# Designing a minibinder against ArdA

Our target was the antirestriction protein ArdA from Staphylococcus.

The target sequence, possibly a single domain: MKNLTIKENQPAIYITNLGKYTEGKHVGQWLNVPATQDQFNQALKNIGVDGVQYEEYFLTDWENIGGISQYSNIERVNDMAKIQIAINEKLYNFFGADQEITYFNDDKYKVMEILNDYAKEQADELTTDEIIENIESMRIFAQDQYNTCLLYTS

The starting binder, 70 residues long: MSIIARMIKALIRKYPELKDNEEFRELLAEFKEIEDDDDDDDDRDRKLLVLLFEMFKVIFAYKKKKRKEQ

Co-folded model of the target and the binder:
Amino acid sequence: MKNLTIKENQPAIYITNLGKYTEGKHVGQWLNVPATQDQFNQALKNIGVDGVQYEEYFLTDWENIGGISQYSNIERVNDMAKIQIAINEKLYNFFGADQEITYFNDDKYKVMEILNDYAKEQADELTTDEIIENIESMRIFAQDQYNTCLLYTS
Amino acid sequence: MSIIARMIKALIRKYPELKDNEEFRELLAEFKEIEDDDDDDDDRDRKLLVLLFEMFKVIFAYKKKKRKEQ
């Protein structure tokens, strides 16, 4: 497990060979996402999902990504990964380089959870770009109100 | 008053047309309940944070619906 800053944390999924799993064998690997189709296909080959003897996979773990489940396809995973990267970038940029300071009193993980839930809820109705645009609108509004508060209190 | 409460009040002022929206009215009732609670615990700001983002969700759904009606 890597200890990374928010900006360096990479979304990743653990892909498991479902057929092997039902046989009592634990065969899988981590894959950094977003991933190209070639990278995804190679990961499947590495864990023995060849489309002939073993045709199915599922996700048994993931890190630094929200809005997915055990049976999410790679397209959904990549969209949610892009959204997570955007969320991380906006929270990091708002807080500056000092990741120990938040204007939400150390509730950055709750904000991240809320934004991941929003993205999950909207993924069937909005494009990834629309979701990211809405998240940016939330951030701009919050920043503007915070700056206004500083003017009145300083 | 917390900065989050100020943000909620600013959202309410920015979107007066949502006072007739049922989902938004429920969130307004929750805000009033939190403001009237004399219990000043650590969960107050967390409750306000959740409420703020629920209001954003309603606002964005409303704005998308208006675009589709064009």
């Amino acid at each position: 497990m890597k200890n990374l800053t928010i900006k360096e944390n990479q979304p990743a999924i653990y892909i498991t060979n479902l057929g092997k799993y039902t046989e009592g064998k634990h065969v899988g690997q981590w894959l950094n996402v977003p991933a190209t189709q070639d990278q995804f296909n190679q990961a499947l080959k590495n864990i023995g999902v060849d489309g002939v003897q073993y045709e199915e996979y599922f996700l048994t773990d993931w890190e630094n990504i929200g809005g997915i489940s055990q049976y999410s396809n790679i397209e959904r995973v990549n969209d949610m990964a892009k959204i997570q990267i955007a969320i991380n970038e906006k929270l990091y940029n708002f807080f500056g380089a000092d990741q120990e300071i938040t204007y939400f009193n150390d509730d950055k993980y709750k904000v991240m959870e809320i934004l991941n839930d929003y993205a999950k809820e909207q993924a069937d109705e909005l494009t990834t770009d629309e979701i990211i645009e809405n998240i940016e609108s939330m951030r701009i509004f919050a920043q503007d109100q915070y700056n206004t508060c500083l003017l009145y209190t300083s | 008053m917390s900065i989050i409460a100020r943000m909620i009040k600013a959202l309410i002022r920015k979107y007066p047309e949502l006072k007739d929206n049922e989902e938004f009215r429920e969130l307004l009732a929750e805000f009033k309940e939190i403001e009237d609670d004399d219990d000043d615990d650590d969960d107050r700001d967390r409750k306000l944070l959740v409420l703020l983002f629920e209001m954003f969700k309603v606002i964005f759904a409303y704005k998308k619906k208006k675009r589709k009606e064009q």

Every structure and binding effect you will meet here was computed, and none was measured at the bench.

## 1. L to H at position 49

We began on the binder's fourth helix, with L to H at position 49. The leucine had rested against the target's F104, V111 and I114.

Predicted binding was stronger, and this design became the running best. The histidine lay against E113 and I114 and formed a hydrogen bond with D117, something leucine's side chain cannot do. The whole binder also shifted: its I3 moved from the target's C149 to D107, and its R6 formed a salt bridge with D107. So the gain may reflect both the hydrogen bond and the new seating.

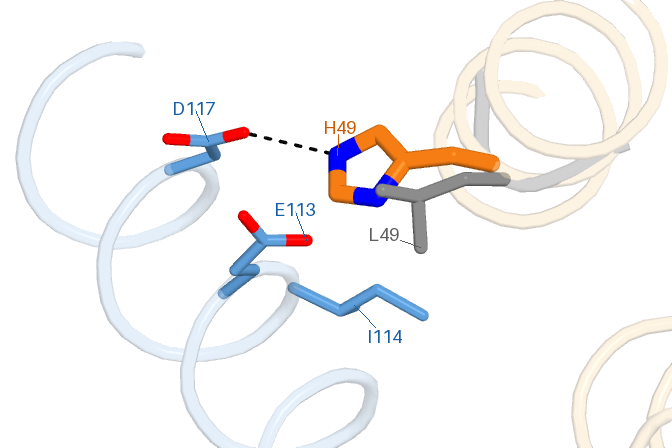
L to H at position 49 near E113, I114 and D117, with the old binder laid onto the new pose, the old side chain gray, the new one orange and target residues blue. Here and below, any dashes link polar atoms that lie close in one sampled model; a bond that most other predictions lack is treated as absent in the text.

## 2. M to V at position 7

With H49 in place, we turned to the first helix and M to V at position 7. The methionine touched the target's F141, A142 and Q145.

This design was far inferior by the score. Valine still reached F141 and Q145 but not A142, and the binder's A10 lost touch with F141. Those modest losses do not readily explain so large a drop.

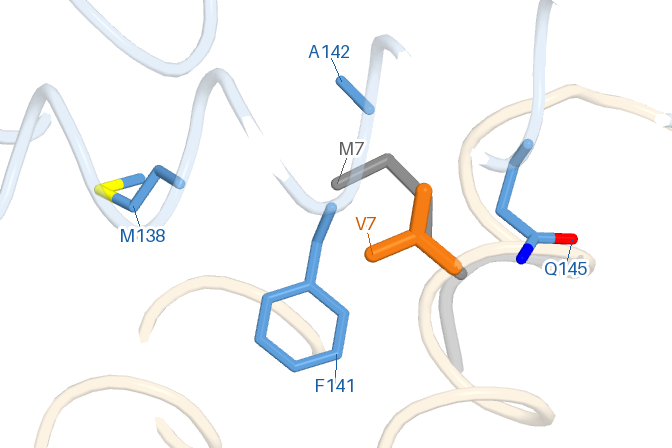
M to V at position 7, with the target's M138, F141, A142 and Q145.

## 3. F to I at position 53

Back on the fourth helix came F to I at position 53. In the running best, this phenylalanine leaned on the target's Y118 and E121.

The replacement made predicted binding stronger, and we carried it forward alongside H49. Isoleucine nestled against I114, D117 and Y118, while the binder's K57 gained contact with Y118 and E121. A compact hydrophobic side chain probably fitted better than the ring and left room for the lysine, although the binder's E54 now sat near the similarly charged E121.

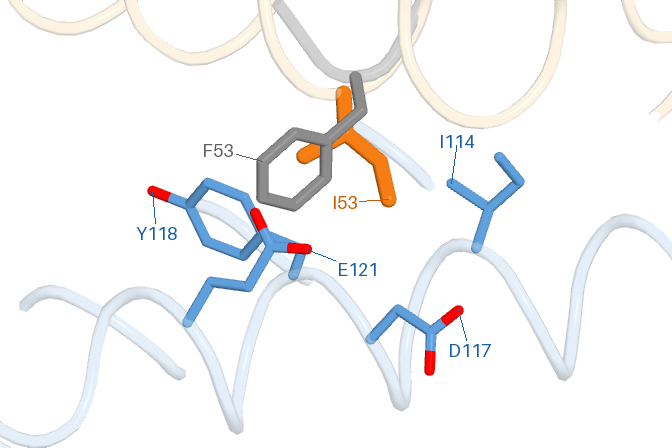
F to I at position 53, with the target's I114, D117, Y118 and E121.

## 4. D to E at position 42

Now consider D to E at position 42, on the same helix. The aspartate had no consistent contact with the target.

Predicted binding was essentially unchanged, so we kept D42. Glutamate found no partner either, as you might expect when a residue away from the interface grows a little and keeps its charge.

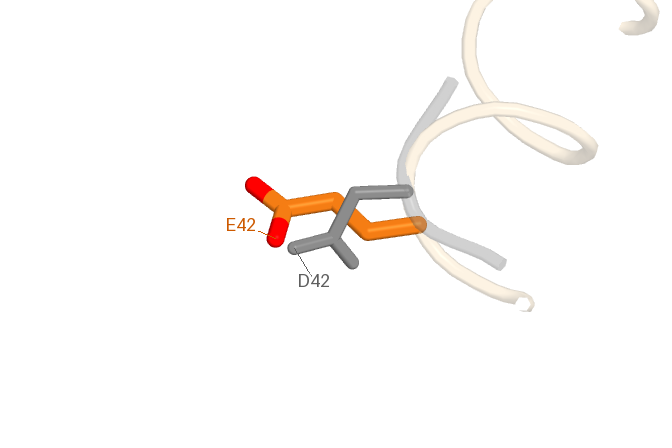
D to E at position 42, with no target residue near enough to show.

## 5. L to K at position 11

On the first helix we tried L to K at position 11, where the leucine lay against the aromatic ring of the target's F141.

Predicted binding was much weaker. The binder could no longer be placed with confidence, so we had no new contacts to inspect. Most likely, this hydrophobic spot could not accommodate a charged amine, which is costly to strip of water.

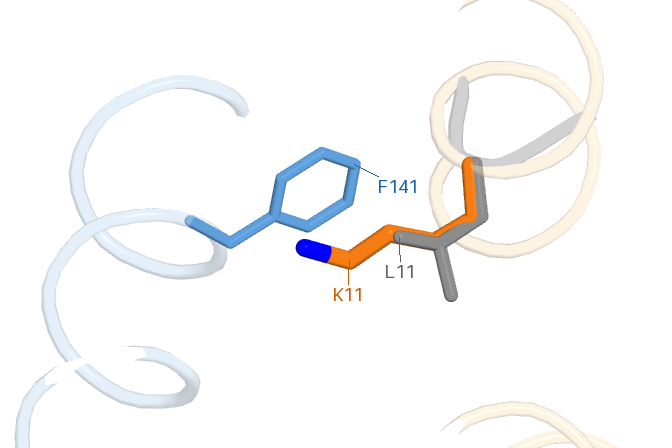
L to K at position 11 beside the target's F141, with the variant overlaid on the earlier pose.

## 6. K to V at position 64

Far along the fourth helix, the replacement was K to V at position 64. The lysine formed a salt bridge with the target's E130.

By the score, the design was level with the running best, which stayed. Valine gave up the bridge and made no lasting contact. Charge pairs at the edge of an interface compete with water, which may be why this one was dispensable.

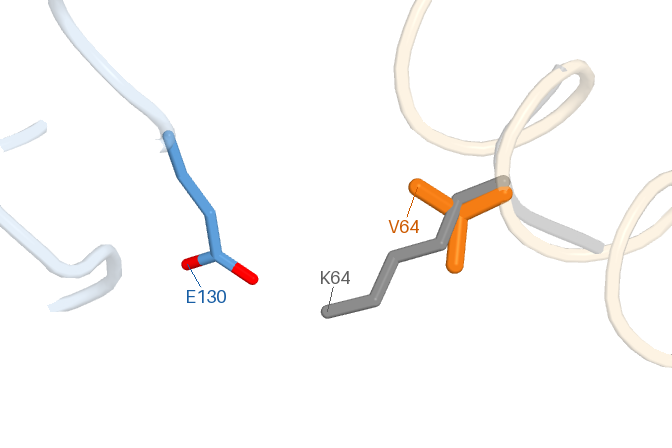
K to V at position 64, with the target's E130.

## 7. K to T at position 57

Then came K to T at position 57. This lysine stretched across the target's Y118, E121 and Q122, forming a salt bridge with E121.

Predicted binding hardly moved, and K57 remained. Threonine only grazed Y118 and Q122, but the binder's E54 was also no longer close to E121. Losing a repulsion may have offset losing an attraction.

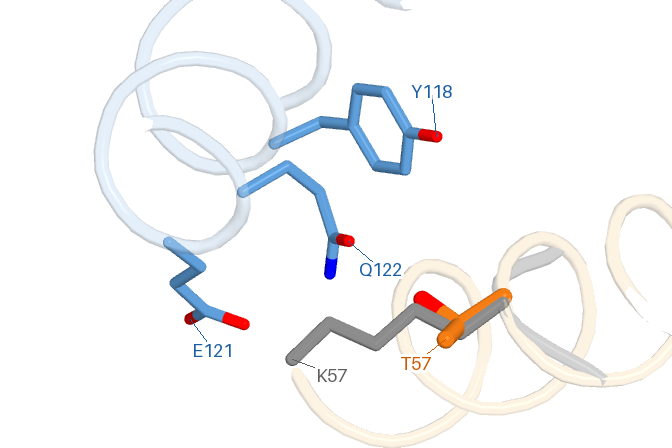
K to T at position 57, with the target's Y118, E121 and Q122.

## 8. V to I at position 50

Take V to I at position 50, also on the fourth helix. The valine made no regular contact with ArdA.

The two designs were comparable by the score, so valine stayed. Isoleucine did not engage the target either, and its extra carbon presumably had nothing there to cover. Elsewhere, the binder's I4 picked up the target's I114, without evident benefit.

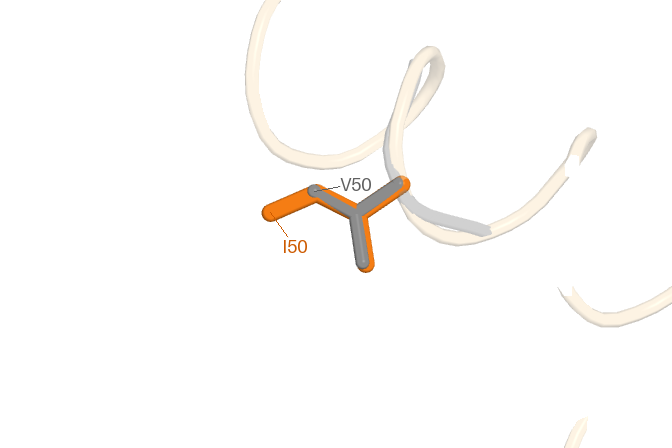
V to I at position 50, with no target residue in drawing range.

## 9. M to I at position 7

We returned to the methionine that touched the target's F141, A142 and Q145, this time with M to I at position 7.

Predicted binding held about steady, and we retained methionine. Isoleucine kept A142 and Q145. Both it and the binder's A10 were out of contact with F141, and K57 no longer lay against E121. However, the binder's K14 reached F141 and its R6 reached Q145, so these neighbors may have compensated.

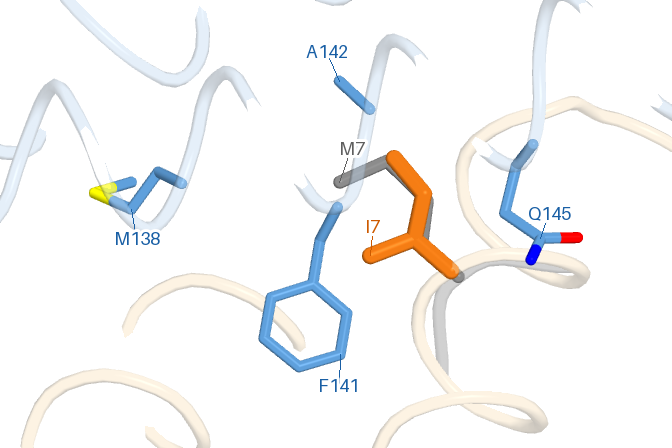
M to I at position 7, with the target's M138, F141, A142 and Q145.

## 10. D to W at position 45

Here we had D to W at position 45, on the fourth helix. The aspartate was salt-bridged to the target's K110.

The score found little to separate the designs, and D45 stayed. Tryptophan spread over K110 and E113, while the binder's I4 gained I114. A broad ring against the carbon portions of those charged side chains was apparently a fair trade for the bridge.

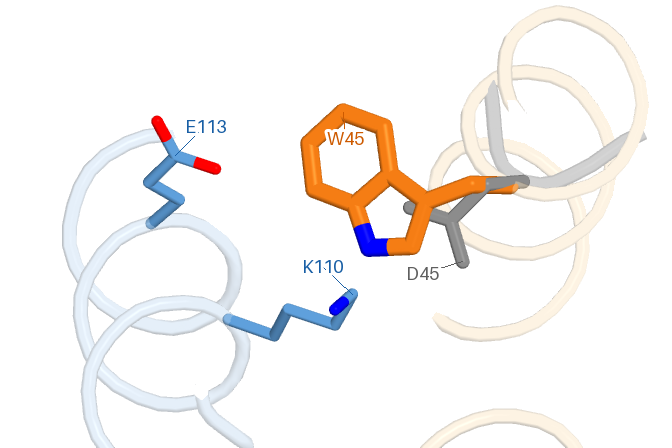
D to W at position 45, with the target's K110 and E113.

## 11. L to H at position 11

We revisited the leucine resting on the target's F141, with L to H at position 11.

The result was far inferior by the score, and the binder had no reliable placement. Histidine has a ring, but a polar one. Together with the lysine result, this suggested that F141 needed a nonpolar partner here.

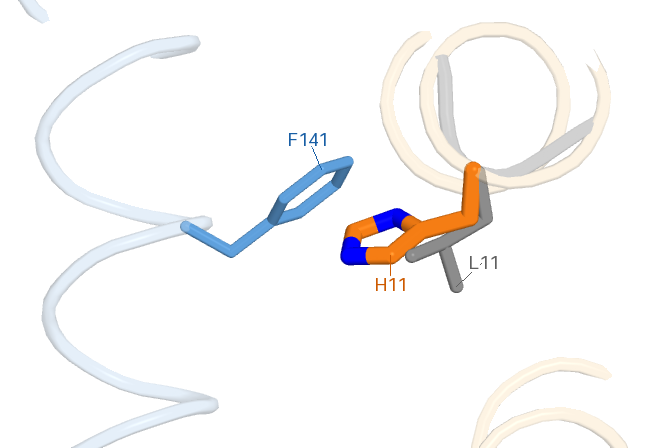
L to H at position 11 beside the target's F141, with the variant overlaid on the earlier pose.

## 12. I to V at position 53

What about I to V at position 53? The isoleucine touched the target's I114, D117 and Y118.

Predicted binding was much the same, and we stayed with isoleucine. Valine let go of D117 but held I114 and Y118. That suggested the useful feature was a compact, branched side chain against those two residues.

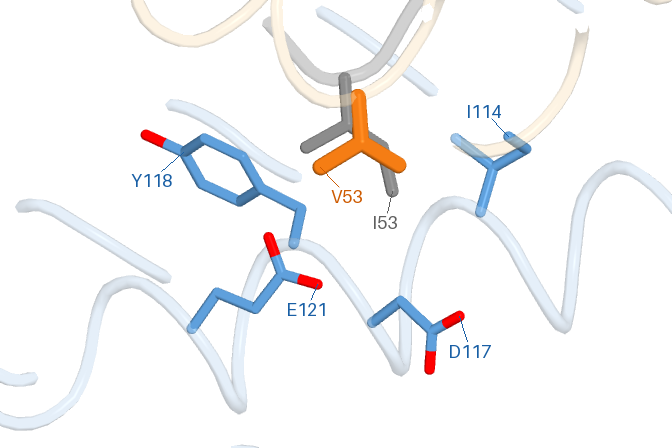
I to V at position 53, with the target's I114, D117, Y118 and E121.

## 13. M to V at position 7, alongside I53

We repeated M to V at position 7, now in a binder carrying I53 where design 2 had F53. The methionine again touched the target's F141, A142 and Q145.

This time, predicted binding was on a par with the running best, which kept its methionine. As before, valine missed A142 and the binder's A10 lost F141. Now, though, the binder's R6 met Q145 and its K14 met F141, possibly making up the difference. The lesson I would draw is that a replacement's computed effect can depend on the rest of the binder.

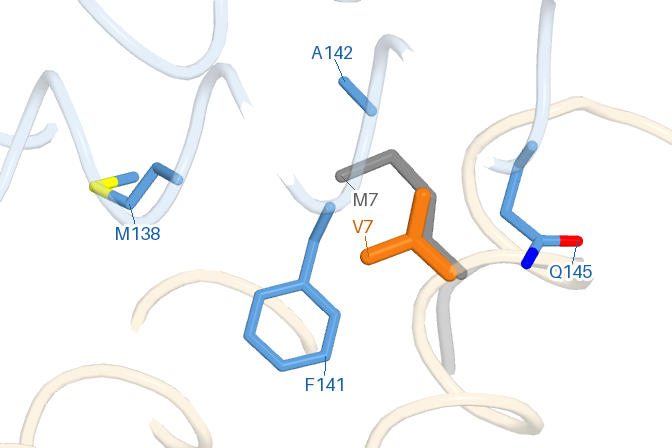
M to V at position 7, with the target's M138, F141, A142 and Q145.

## 14. L to M at position 11

Our next replacement was L to M at position 11, again at the leucine facing the target's F141.

There was no real change in predicted binding, and leucine stayed. Methionine preserved the F141 contact, although the binder's K57 slipped off Y118. Unlike lysine and histidine, methionine is hydrophobic, which probably explains why it could stand in.

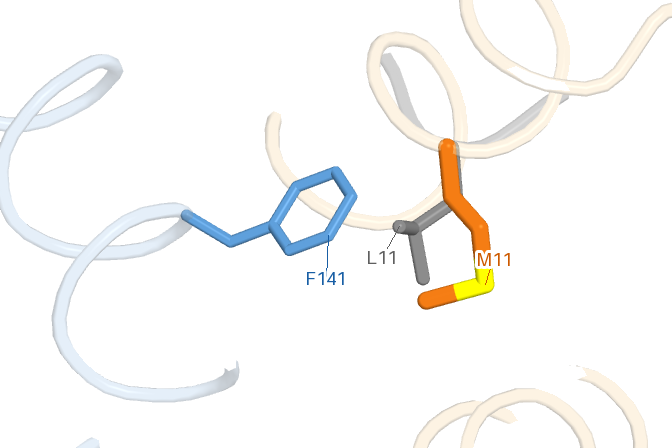
L to M at position 11, with the target's F141.

## 15. F to K at position 60

On the fourth helix we tried F to K at position 60. The phenylalanine sat among the target's Y118, N134, S137 and M138.

Predicted binding became much weaker, and no trustworthy arrangement of the complex emerged. Lysine presumably failed twice over: it could not fill the ring's space, and it brought a charge among uncharged residues.

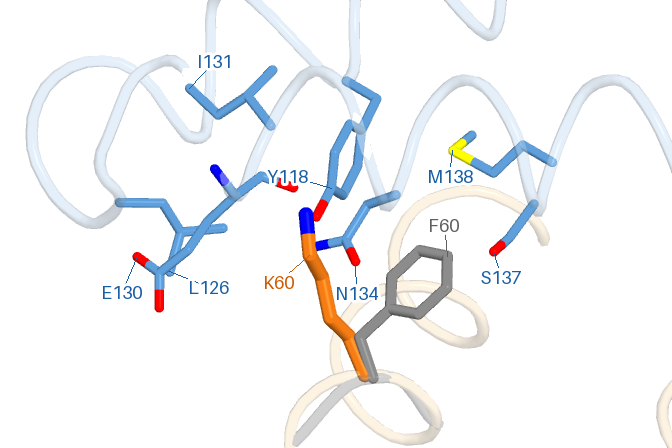
F to K at position 60, overlaid on the earlier pose, with target residues including Y118, N134, S137 and M138.

## 16. L to F at position 52

On that same helix came L to F at position 52. The leucine touched the target's I114.

This design was inferior by the score. The ring kept I114 and reached M138, and the binder's I4 and H49 added contacts with I114 and D117, respectively. But its R6 lost the bridge to D107, and its K57 no longer rested on Y118 and E121. The extra bulk may have nudged both helices out of their preferred seating.

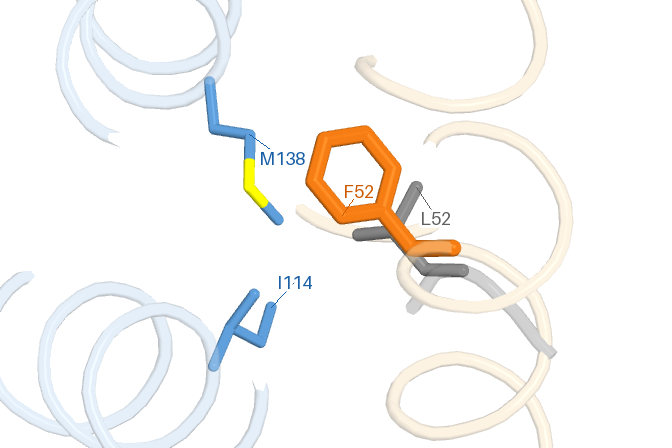
L to F at position 52, with the target's I114 and M138.

## 17. I to F at position 3

Near the start of the first helix, we made the replacement I to F at position 3. The isoleucine was tucked against the target's D107, K110, V111 and Y146.

Predicted binding stayed roughly where it was, so we kept isoleucine. Phenylalanine touched D107, Q145 and Y146, while the binder's R6 lost its salt bridge and its L52 left I114. The ring seemed to supply enough hydrophobic surface to balance those losses.

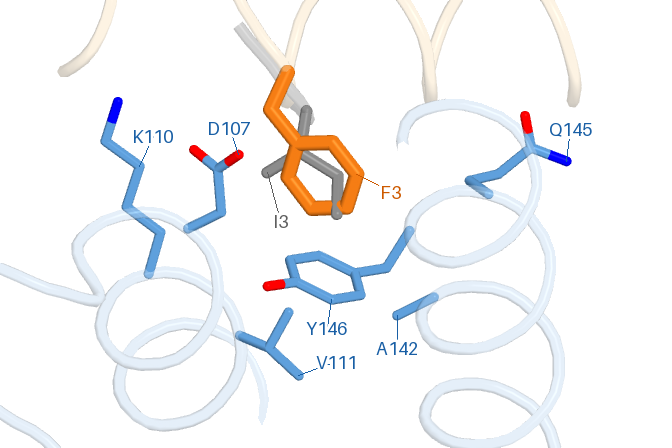
I to F at position 3, with the target's D107, K110, V111, A142, Q145 and Y146.

## 18. I to T at position 3

At that same isoleucine, with its contacts to the target's D107, K110, V111 and Y146, we tried I to T at position 3.

Here predicted binding was weaker. Threonine formed a hydrogen bond with D107 but touched none of the others. The binder's R6 lost both its bridge to D107 and its contact with C149, though K14 gained F141. Since phenylalanine had shed that bridge without penalty, reduced hydrophobic packing was the likelier cause.

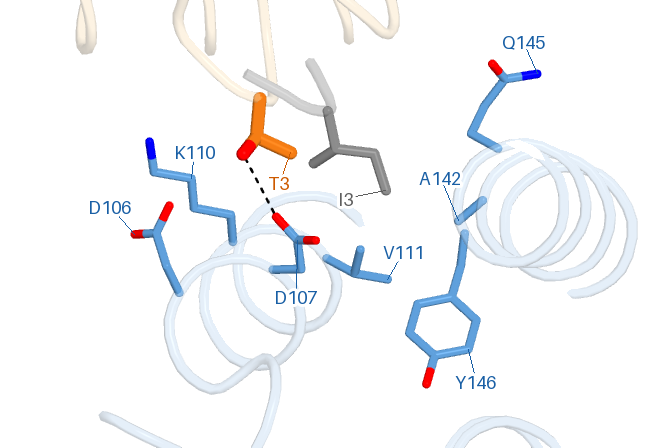
I to T at position 3, with target residues including D107, K110, V111 and Y146.

## 19. K to F at position 64

We also tried K to F at position 64, replacing the lysine that paired with the target's E130.

The design was about even by the score, and the running best stood. Phenylalanine found no stable partner. The binder's R67 formed a salt bridge with the target's E133, while its K57 lost packing against E121. As with valine, the E130 bridge appeared to be optional.

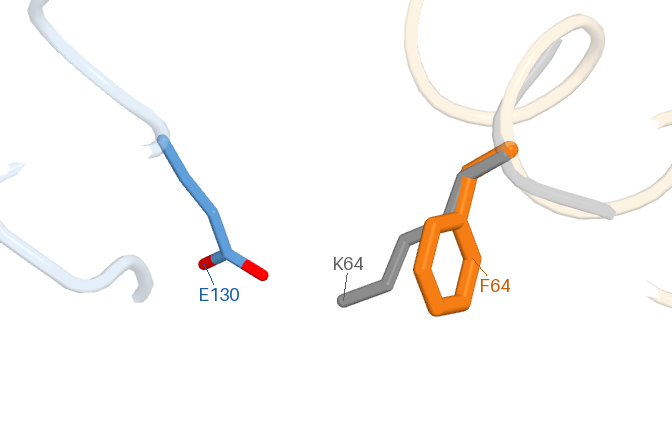
K to F at position 64, with the target's E130.

## What ArdA wants from a binder

The best overall was design 3, combining L to H at position 49 with F to I at position 53. Its predicted binding was much stronger than the starting binder's, and its interface was modelled with confidence.

Its sequence: MSIIARMIKALIRKYPELKDNEEFRELLAEFKEIEDDDDDDDDRDRKLHVLLIEMFKVIFAYKKKKRKEQ

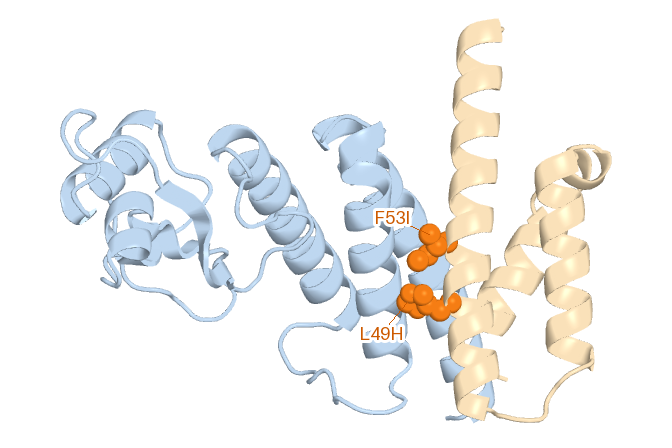
The final complex, with the target pale blue, the binder pale orange and the side chains that differ from the start as orange spheres.

So what should you take home? The predictions favored a largely hydrophobic face built from the binder's first and fourth helices. Position 11 wanted leucine or methionine against the target's F141, and position 3 a sizeable nonpolar side chain, isoleucine or phenylalanine, near Y146. F60 was worth keeping beside the target's Y118 and M138, although only lysine was tried in its place. Position 53 did best with isoleucine or valine against I114 and Y118, and position 49 preferred histidine, hydrogen-bonded to D117, over leucine.

Methionine was the dependable choice at position 7, where valine's fate depended on the background. The salt bridges from binder positions 45, 57 and 64 could each be given up at little computed cost, and conservative replacements at 42 and 50 made no real difference.

Above all, the predictions favored keeping lysine and histidine out of position 11, lysine out of position 60, threonine out of position 3, and bulky phenylalanine out of positions 52 and 53.